# Side-chain substitutions in a minibinder against a GNAT family acetyltransferase

The starting design is a 78-residue minibinder that rests its third and fourth helices against a GNAT family acetyltransferase from Eubacteriales. Structures and binding changes alike are computed rather than measured, with each outcome reflecting how a predictive model rates that variant's interface.

Target sequence: MAEQFVLIENKDSYGLTWYEHAQPYFGSHRGMRFRIARDPMDDVALAPADKKGDADFVAIIWPEPYCFEATPEEKKTTNRFPFTMEGKEQMVAWLNEQYQTRFDEWETVRAKH

Starting binder sequence: GSEEEKEAKELYKLIKKKVKKSGNPLLKEAFKAFRKKTKKGKDVSPSDLDKLKQFLRFVENSKKFSPEFIEEIISHFQ

Modelled complex:
């Protein structure tokens, strides 16, 4: 592919079960860092489908150089999507869009290597 | 930097200890696969620390995971 974006392929961030076990996913791409998790972050993977409750995917992005805990909240951008396979696709598309539309911001902070 | 390298070493030691104490061969296999995919040698970044903390959380919660779920996670690292 001559022009491959991210970026973040949906398959690389696990399926819904990972998040239903209250597990977050951390990733990064060239100066942009991100965290994906279910909200609420309850472990519902073994519950019957109708007992899992309503939930969102929460995606949080921030610039290098710090980890999630060390990054001030004012540097974080948050979005929410339905906790469904379709919502996950929308979330991944949004992450890729954030990389592309804010490219100069990410390149400014990226480590020089 | 060097601070991230020190913290990463401590996190790998902690994960290895918890995996060994678990007695779970699938979790040991998952850790081997994780380490192979994520090791950098030098220039450990804060993003690398986030992935290590994510894996530590996975190990700490693993008693309630099915073997099939752990095998699925192993596949993601291979």
């Amino acid at each position: 592919m001559a022009e491959q974006f991210v970026l973040i392929e949906n398959k690389d961030s696990y399926g819904l079960t990972w998040y239903e076990h209250a597990q977050p996913y951390f990733g990064s791409h060239r100066g942009m860092r991100f965290r994906i998790a279910r909200d609420p972050m309850d472990d519902v993977a073994l519950a019957p489908a109708d007992k899992k409750g309503d939930a969102d995917f929460v995606a949080i992005i921030w610039p290098e150089p710090y980890c999630f805990e060390a990054t001030p909240e004012e540097k974080k951008t948050t979005n929410r999507f339905p906790f469904t396979m379709e919502g996950k696709e929308q979330m991944v598309a949004w992450l890729n869009e954030q990389y592309q539309t804010r490219f100069d911001e990410w390149e400014t902070v990226r480590a020089k290597h | 930097g060097s601070e991230e390298e020190k913290e990463a070493k401590e996190l790998y030691k902690l994960i290895k200890k918890k995996v060994k104490k678990s007695g779970n061969p699938l979790l040991k296999e998952a850790f081997k696969a994780f380490r192979k995919k994520t090791k950098k040698g030098k220039d450990v970044s804060p993003s690398d620390l986030d992935k290590l903390k994510q894996f530590l959380r996975f190990v700490e919660n693993s008693k309630k995971f099915s073997p099939e779920f752990i095998e699925e996670i192993i596949s993601h690292f291979q």

Binder helix 3 runs from target R33 and P65, past the strand bearing target F26, toward target W18 and Q23. Along the way, binder K51, Q54 and R57 form hydrogen bonds to the target backbone. The following loop and helix 4 meet an aromatic patch of target Y14, W18 and H21. Each candidate is built from the running best, initially the starting design, and compared with it.

## P46R

P46R, in binder helix 3, is predicted to be neutral. The proline lies against target R33 and P65, whereas the arginine forms a salt bridge with target E64 but approaches the positive charge of target R33. Binder S47 also loses its hydrogen bond to target S28. Gains and losses plausibly cancel, and the substitution is not kept.

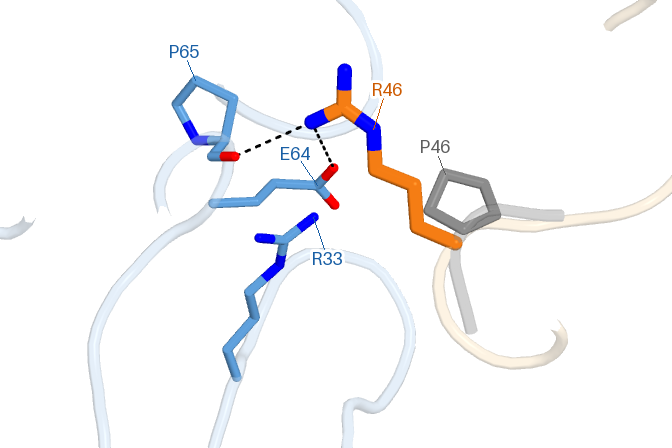
P46R with the old binder laid onto the new pose, showing the old side chain in gray, the new in orange, and target R33, E64 and P65 in blue. These views use one predicted model apiece and draw its polar contacts as dashes; a bond that most other predictions lack is treated as absent in the text.

## I73K

I73K, in binder helix 4, is disfavored by the calculation. The isoleucine contacts the rings of target Y14 and W18, while the lysine variant has no reliable placement. A positive charge may suit this patch poorly, and I73 stays.

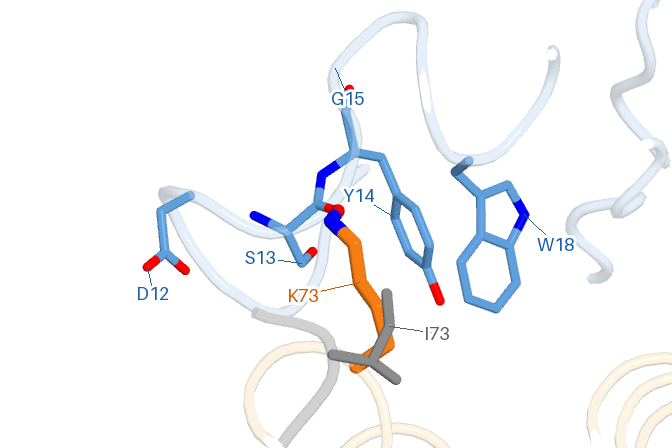
I73K beside target D12, S13, Y14, G15 and W18.

## K64E/F65L

With K64E/F65L, computed binding goes down sharply. Binder K64, at the end of helix 3, forms a salt bridge with target D43, and binder F65, in the next loop, leans on target H21. Charge repulsion and loss of the ring could both contribute, but the new pose is uncertain. The pair is discarded.

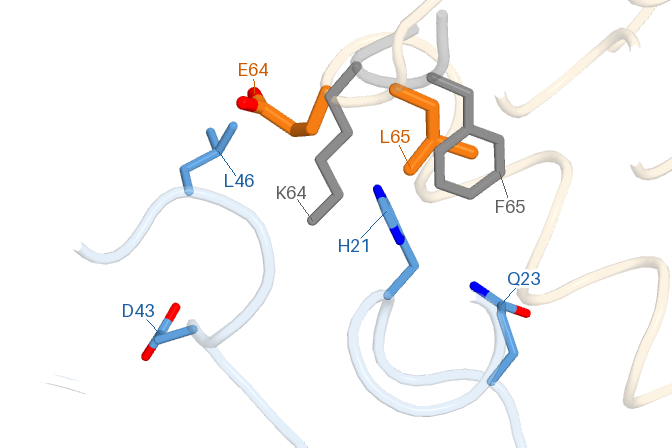
K64E/F65L near target H21, Q23, D43 and L46.

## F65L

F65L alone is predicted to be strongly deleterious, so it needs no help from K64E to do damage. No dependable pose emerges. Leucine is hydrophobic but lacks the flat face that phenylalanine can offer target H21, which suggests that shape matters here. F65 is retained.

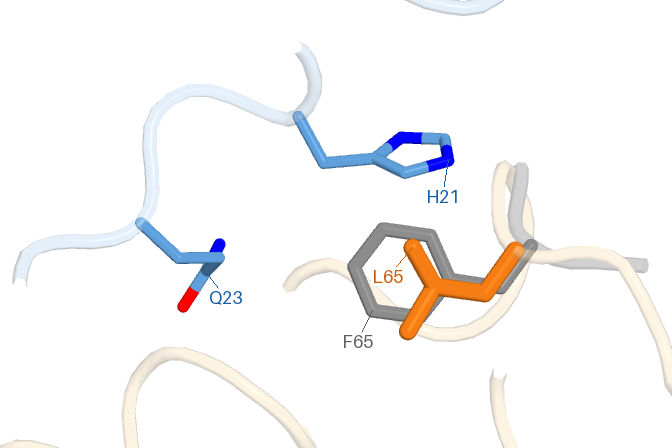
F65L beside target H21 and Q23.

## D50L

The calculation disfavors D50L, in binder helix 3. The aspartate sits against target F26 and C67, nonpolar neighbors that might seem to invite leucine. Yet the variant cannot be placed with confidence, and those contacts do not explain the result. The running best is unchanged.

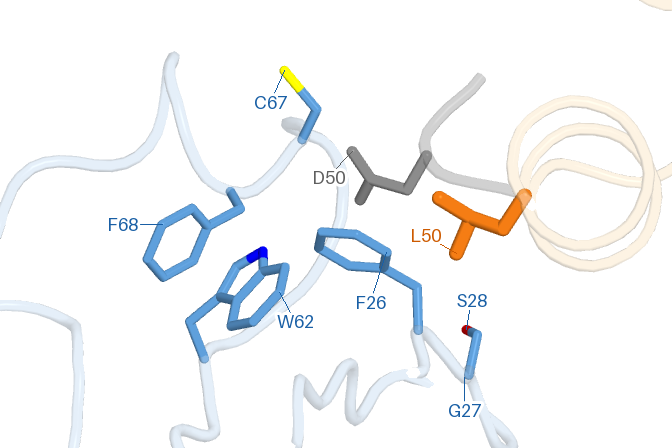
D50L among target F26, S28, W62, C67 and F68.

## D50G

Computed binding goes down with D50G, and the pose is uncertain. Glycine removes the side chain that touches target F26 and C67 and tends to loosen helices. Since leucine also fares poorly, loss of the aspartate itself is the simpler inference. D50 stays.

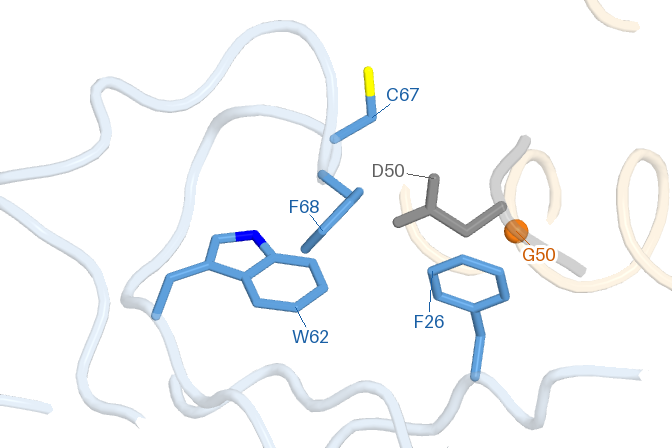
D50G laid onto the earlier design's pose, near target F26, W62, C67 and F68.

## D50Q

D50Q is predicted to be deleterious and is set aside. Glutamine remains polar but is longer and uncharged, and the model finds no trustworthy arrangement for the complex. Polarity alone apparently cannot replace aspartate beside target F26 and C67.

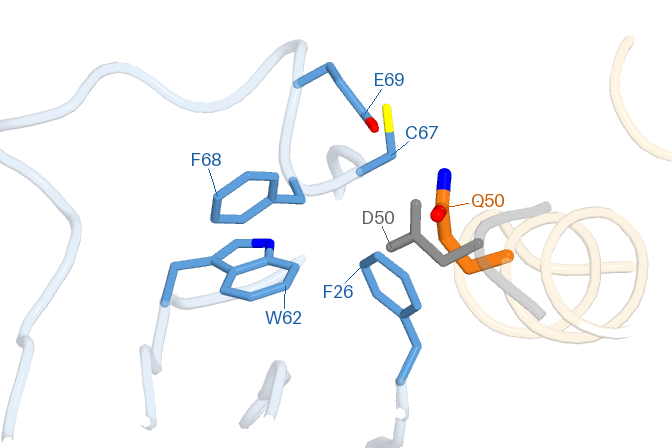
D50Q near target F26, W62, C67, F68 and E69.

## F58H/F65N

F58H/F65N is strongly disfavored by the calculation and is dropped. Binder F58, in helix 3, rests on target W18 while its backbone hydrogen-bonds to target Q23. This candidate makes both that side chain and the one facing target H21 smaller and more polar. Lost hydrophobic contact is a plausible cause, but the pose is unreliable and the two effects cannot be separated.

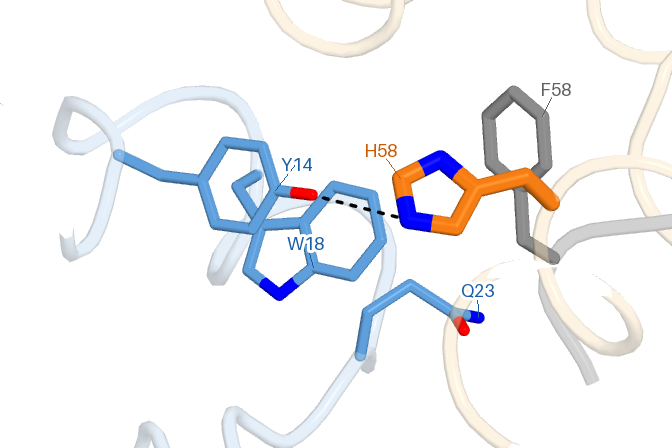
F58H beside target Y14, W18 and Q23.

## D50I/F65Y

For D50I/F65Y, computed binding goes down. A β-branched hydrophobe replaces the aspartate next to target F26, and the ring facing target H21 gains a hydroxyl. The decline is milder than with F65L, perhaps because a ring survives, though a paired change with an uncertain pose cannot establish that. Neither substitution is kept.

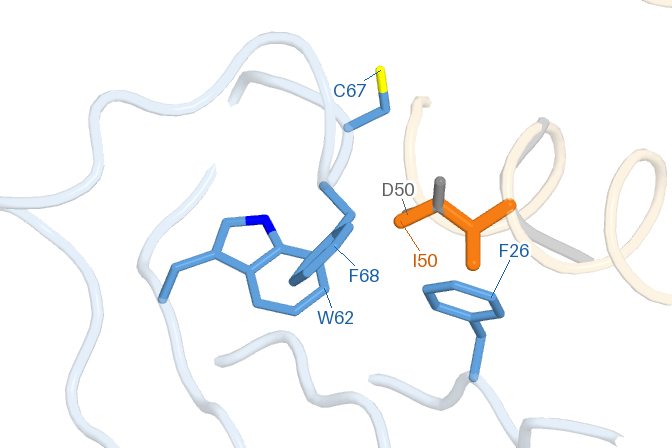
D50I laid onto the earlier design's pose, near target F26, W62, C67 and F68.

## F65R

F65R is predicted to be highly deleterious. A flexible, charged side chain replaces the ring against target H21, and the binder has no convincing placement. The result again suggests a preference for phenylalanine in this loop, and F65 remains.

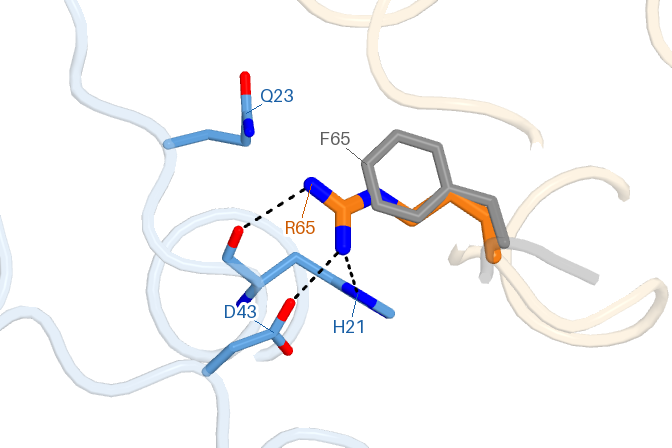
F65R near target H21, Q23 and D43.

## D50E

D50E is disfavored by the calculation. Glutamate preserves the negative charge and adds just one methylene, yet the pose becomes uncertain. Together with the other replacements, this suggests that the site by target F26 and C67 suits aspartate's combination of short reach and carboxylate. D50 is retained.

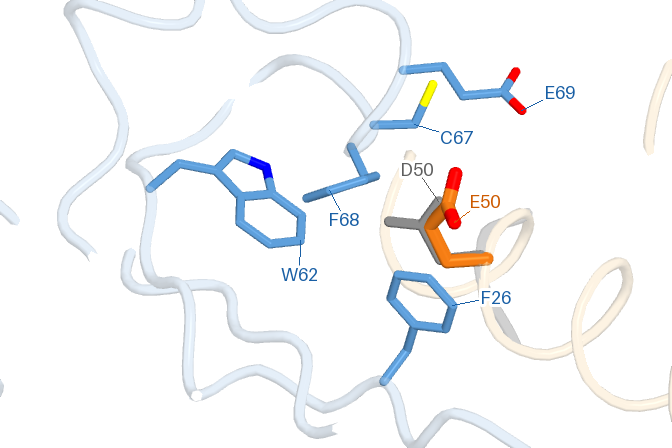
D50E laid onto the earlier design's pose, near target F26, W62, C67, F68 and E69.

## F58Y/I73L

Computed binding falls steeply with F58Y/I73L. Both original binder residues touch target W18, and both substitutions are conservative, one adding a hydroxyl and the other moving a branch. The fit around the tryptophan may be exacting, but no reliable pose shows how, and neither change is isolated. The pair is rejected.

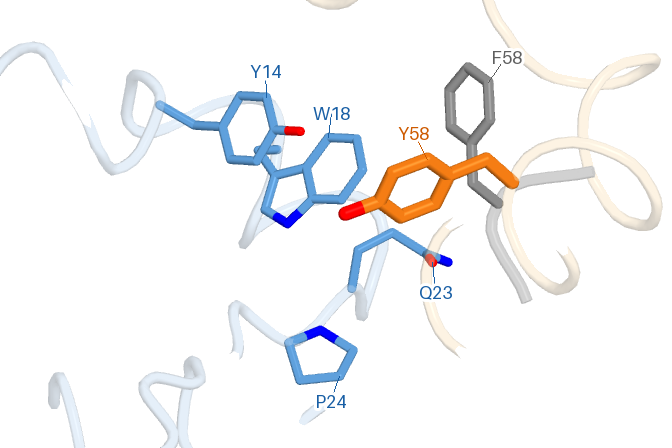
F58Y beside target Y14, W18, Q23 and P24.

## F58L/K64G

F58L/K64G is predicted to be deleterious. It removes the ring that meets target W18 and the charge that pairs with target D43. Either loss could matter, and the variant's placement is unresolved. The starting design remains the running best.

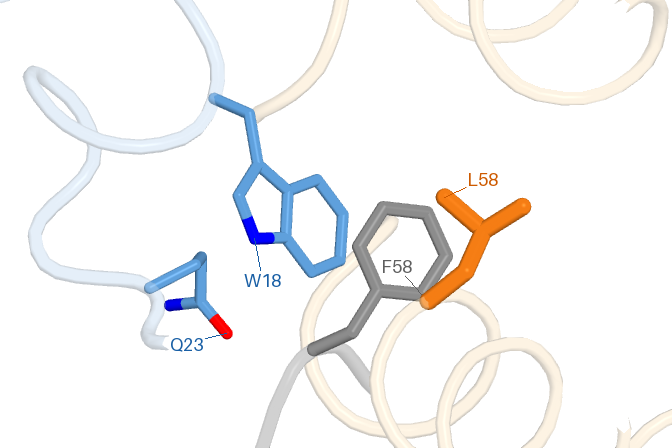
F58L beside target W18 and Q23.

## I73E

With I73E, computed binding goes up sharply. Isoleucine offers only nonpolar contact to target Y14 and W18, whereas glutamate hydrogen-bonds to the tyrosine and still lies against the tryptophan. Its carboxylate can accept a hydrogen bond, which the charged amine of lysine cannot, and this may explain their opposite outcomes. The bond from binder S47 to target S28 disappears, but this candidate becomes the running best.

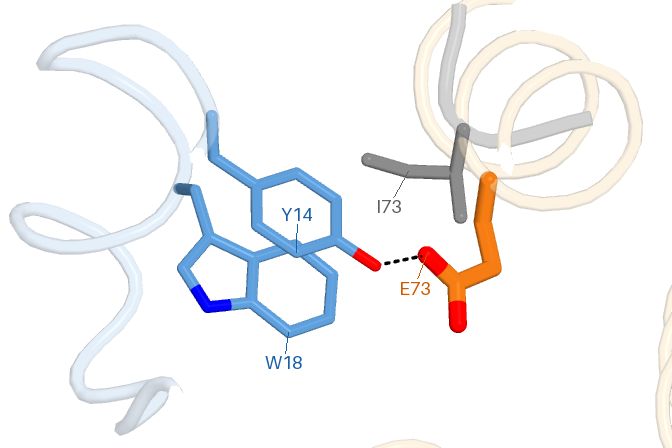
I73E beside target Y14 and W18.

## K51E/E73L

The calculation strongly disfavors K51E/E73L. Binder K51, in helix 3, donates a hydrogen bond to the backbone of target F26, a role a carboxylate cannot fill, and leucine cannot reproduce the bond to target Y14. Neither new residue keeps a consistent hold on the target. Binder R57 also loses contact with target P24, and the binder F58 backbone loses its bond to target Q23, suggesting a wider loosening. The I73E design stands.

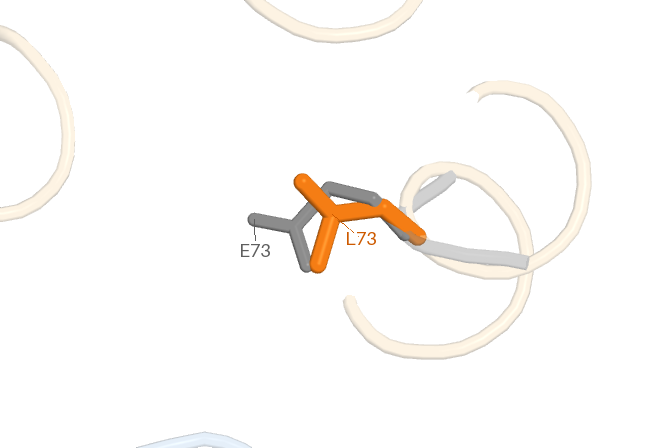
E73L with the old binder laid onto the new pose and no target residue close enough to be drawn.

## K51R/N61A

K51R/N61A, both in binder helix 3, is predicted to be strongly deleterious. Arginine keeps the charge but is bulkier than the lysine that reaches the backbone of target F26. Alanine trims an asparagine that only grazes target H21, A22 and Q23. Without a dependable pose the cause remains open, and neither substitution is adopted.

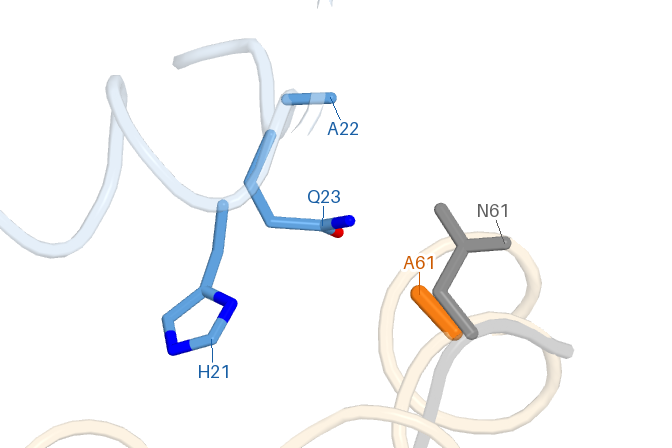
N61A laid onto the earlier design's pose, near target H21, A22 and Q23.

## E73V/F77E

E73V/F77E is favored by the calculation. Valine keeps the contact with target W18 but gives up the hydrogen bond to target Y14. One turn along helix 4, binder E77 now makes that bond, replacing a phenylalanine that had no lasting target contact. Binder H76 also gains a hydrogen bond to the backbone of target K11. Dividing the nonpolar and polar roles between two positions may help, although neither substitution can be credited alone. Both are carried into the new running best.

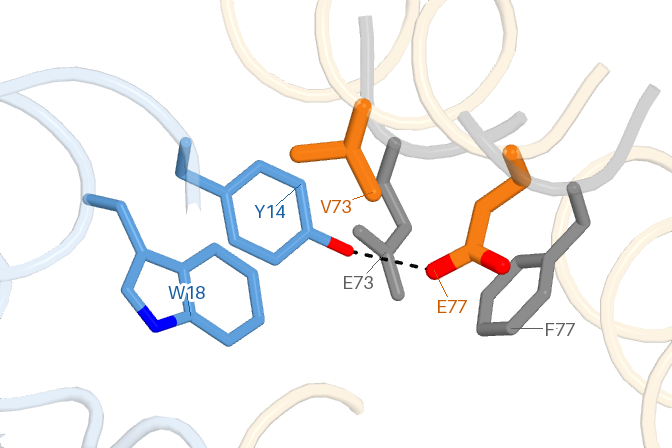
E73V/F77E beside target Y14 and W18.

## N61E

Computed binding goes down with N61E. The glutamate hydrogen-bonds to target Q23, which the asparagine only brushes. At the other end of helix 3, however, binder P46 loses target P65 and Y66, and binder S47 loses target R33. The local gain may come at the cost of how the whole helix sits, and N61 stays.

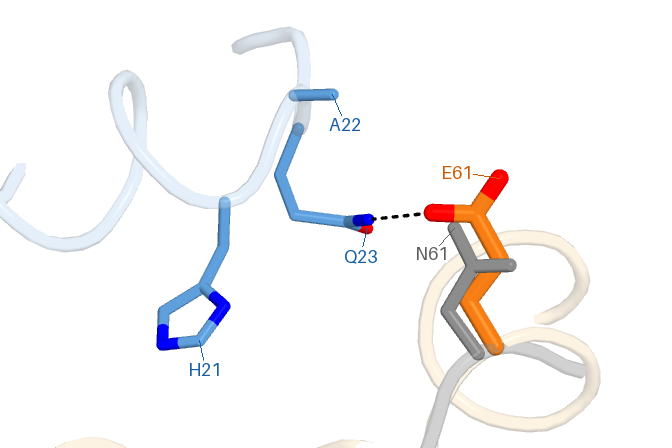
N61E near target H21, A22 and Q23.

## F65Q/F69Y

F65Q/F69Y is heavily disfavored by the calculation. Binder Q65 still touches target H21 and hydrogen-bonds to target Q23, which F65 rests against in the running best. In helix 4, binder Y69 keeps the contacts of F69 with target T17, W18 and H21 and adds a hydrogen bond to the tryptophan's backbone. Binder F58 trades its backbone bond to target Q23 for simple contact. The new bonds may not repay that loss and the cost of taking polar groups out of water. The pair is not kept.

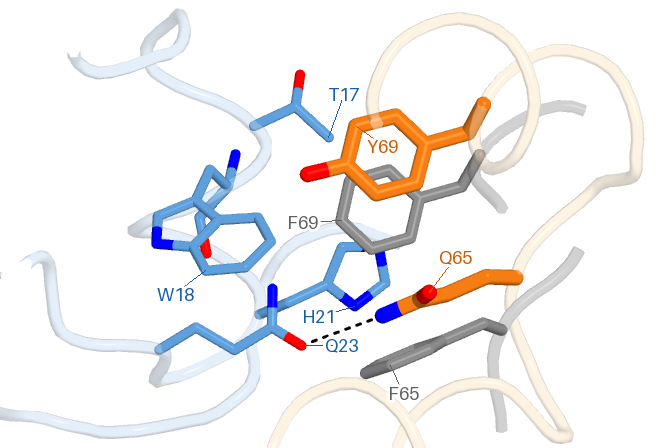
F65Q/F69Y among target T17, W18, H21 and Q23.

## The resulting design: I73V/F77E

The overall best differs from the start by I73V/F77E, reached by way of I73E. Its predicted binding is far better than that of the starting design, and its interface is modelled with confidence.

Final binder sequence: GSEEEKEAKELYKLIKKKVKKSGNPLLKEAFKAFRKKTKKGKDVSPSDLDKLKQFLRFVENSKKFSPEFIEEVISHEQ

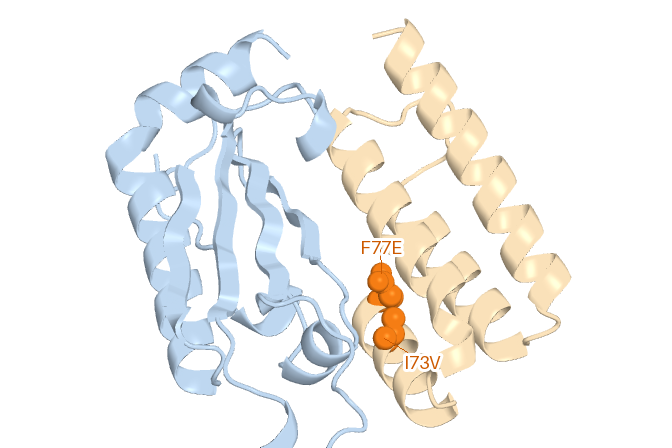
The whole final complex, with the target pale blue, the binder pale orange and the I73V/F77E side chains as orange spheres.

## What this target wants from a binder

The predictions favor a hydrogen-bond acceptor for target Y14 alongside contact with target W18. Both improvements share this arrangement, supplied by binder E73 alone or, better, by V73 with E77. They also favor keeping phenylalanine at binder positions 58, 65 and 69, around target W18 and H21. The evidence is clearest for F65, since the other two change only in pairs.

Along helix 3, the calculation prefers aspartate at binder position 50, which in the final model touches target F26 and C67 and hydrogen-bonds to the backbone of target F68. Binder K51, Q54 and R57 provide polar side chains that reach the target backbone, and binder K53 pairs with target E69, though none is tested alone. Binder position 46 tolerates arginine without predicted gain.

The predictions argue against lysine at binder position 73, glutamate at 61, and replacing D50 or F65, even conservatively. They also caution against adding a hydrogen bond to target Q23 at the expense of existing contacts, so each substitution is best judged across the whole interface.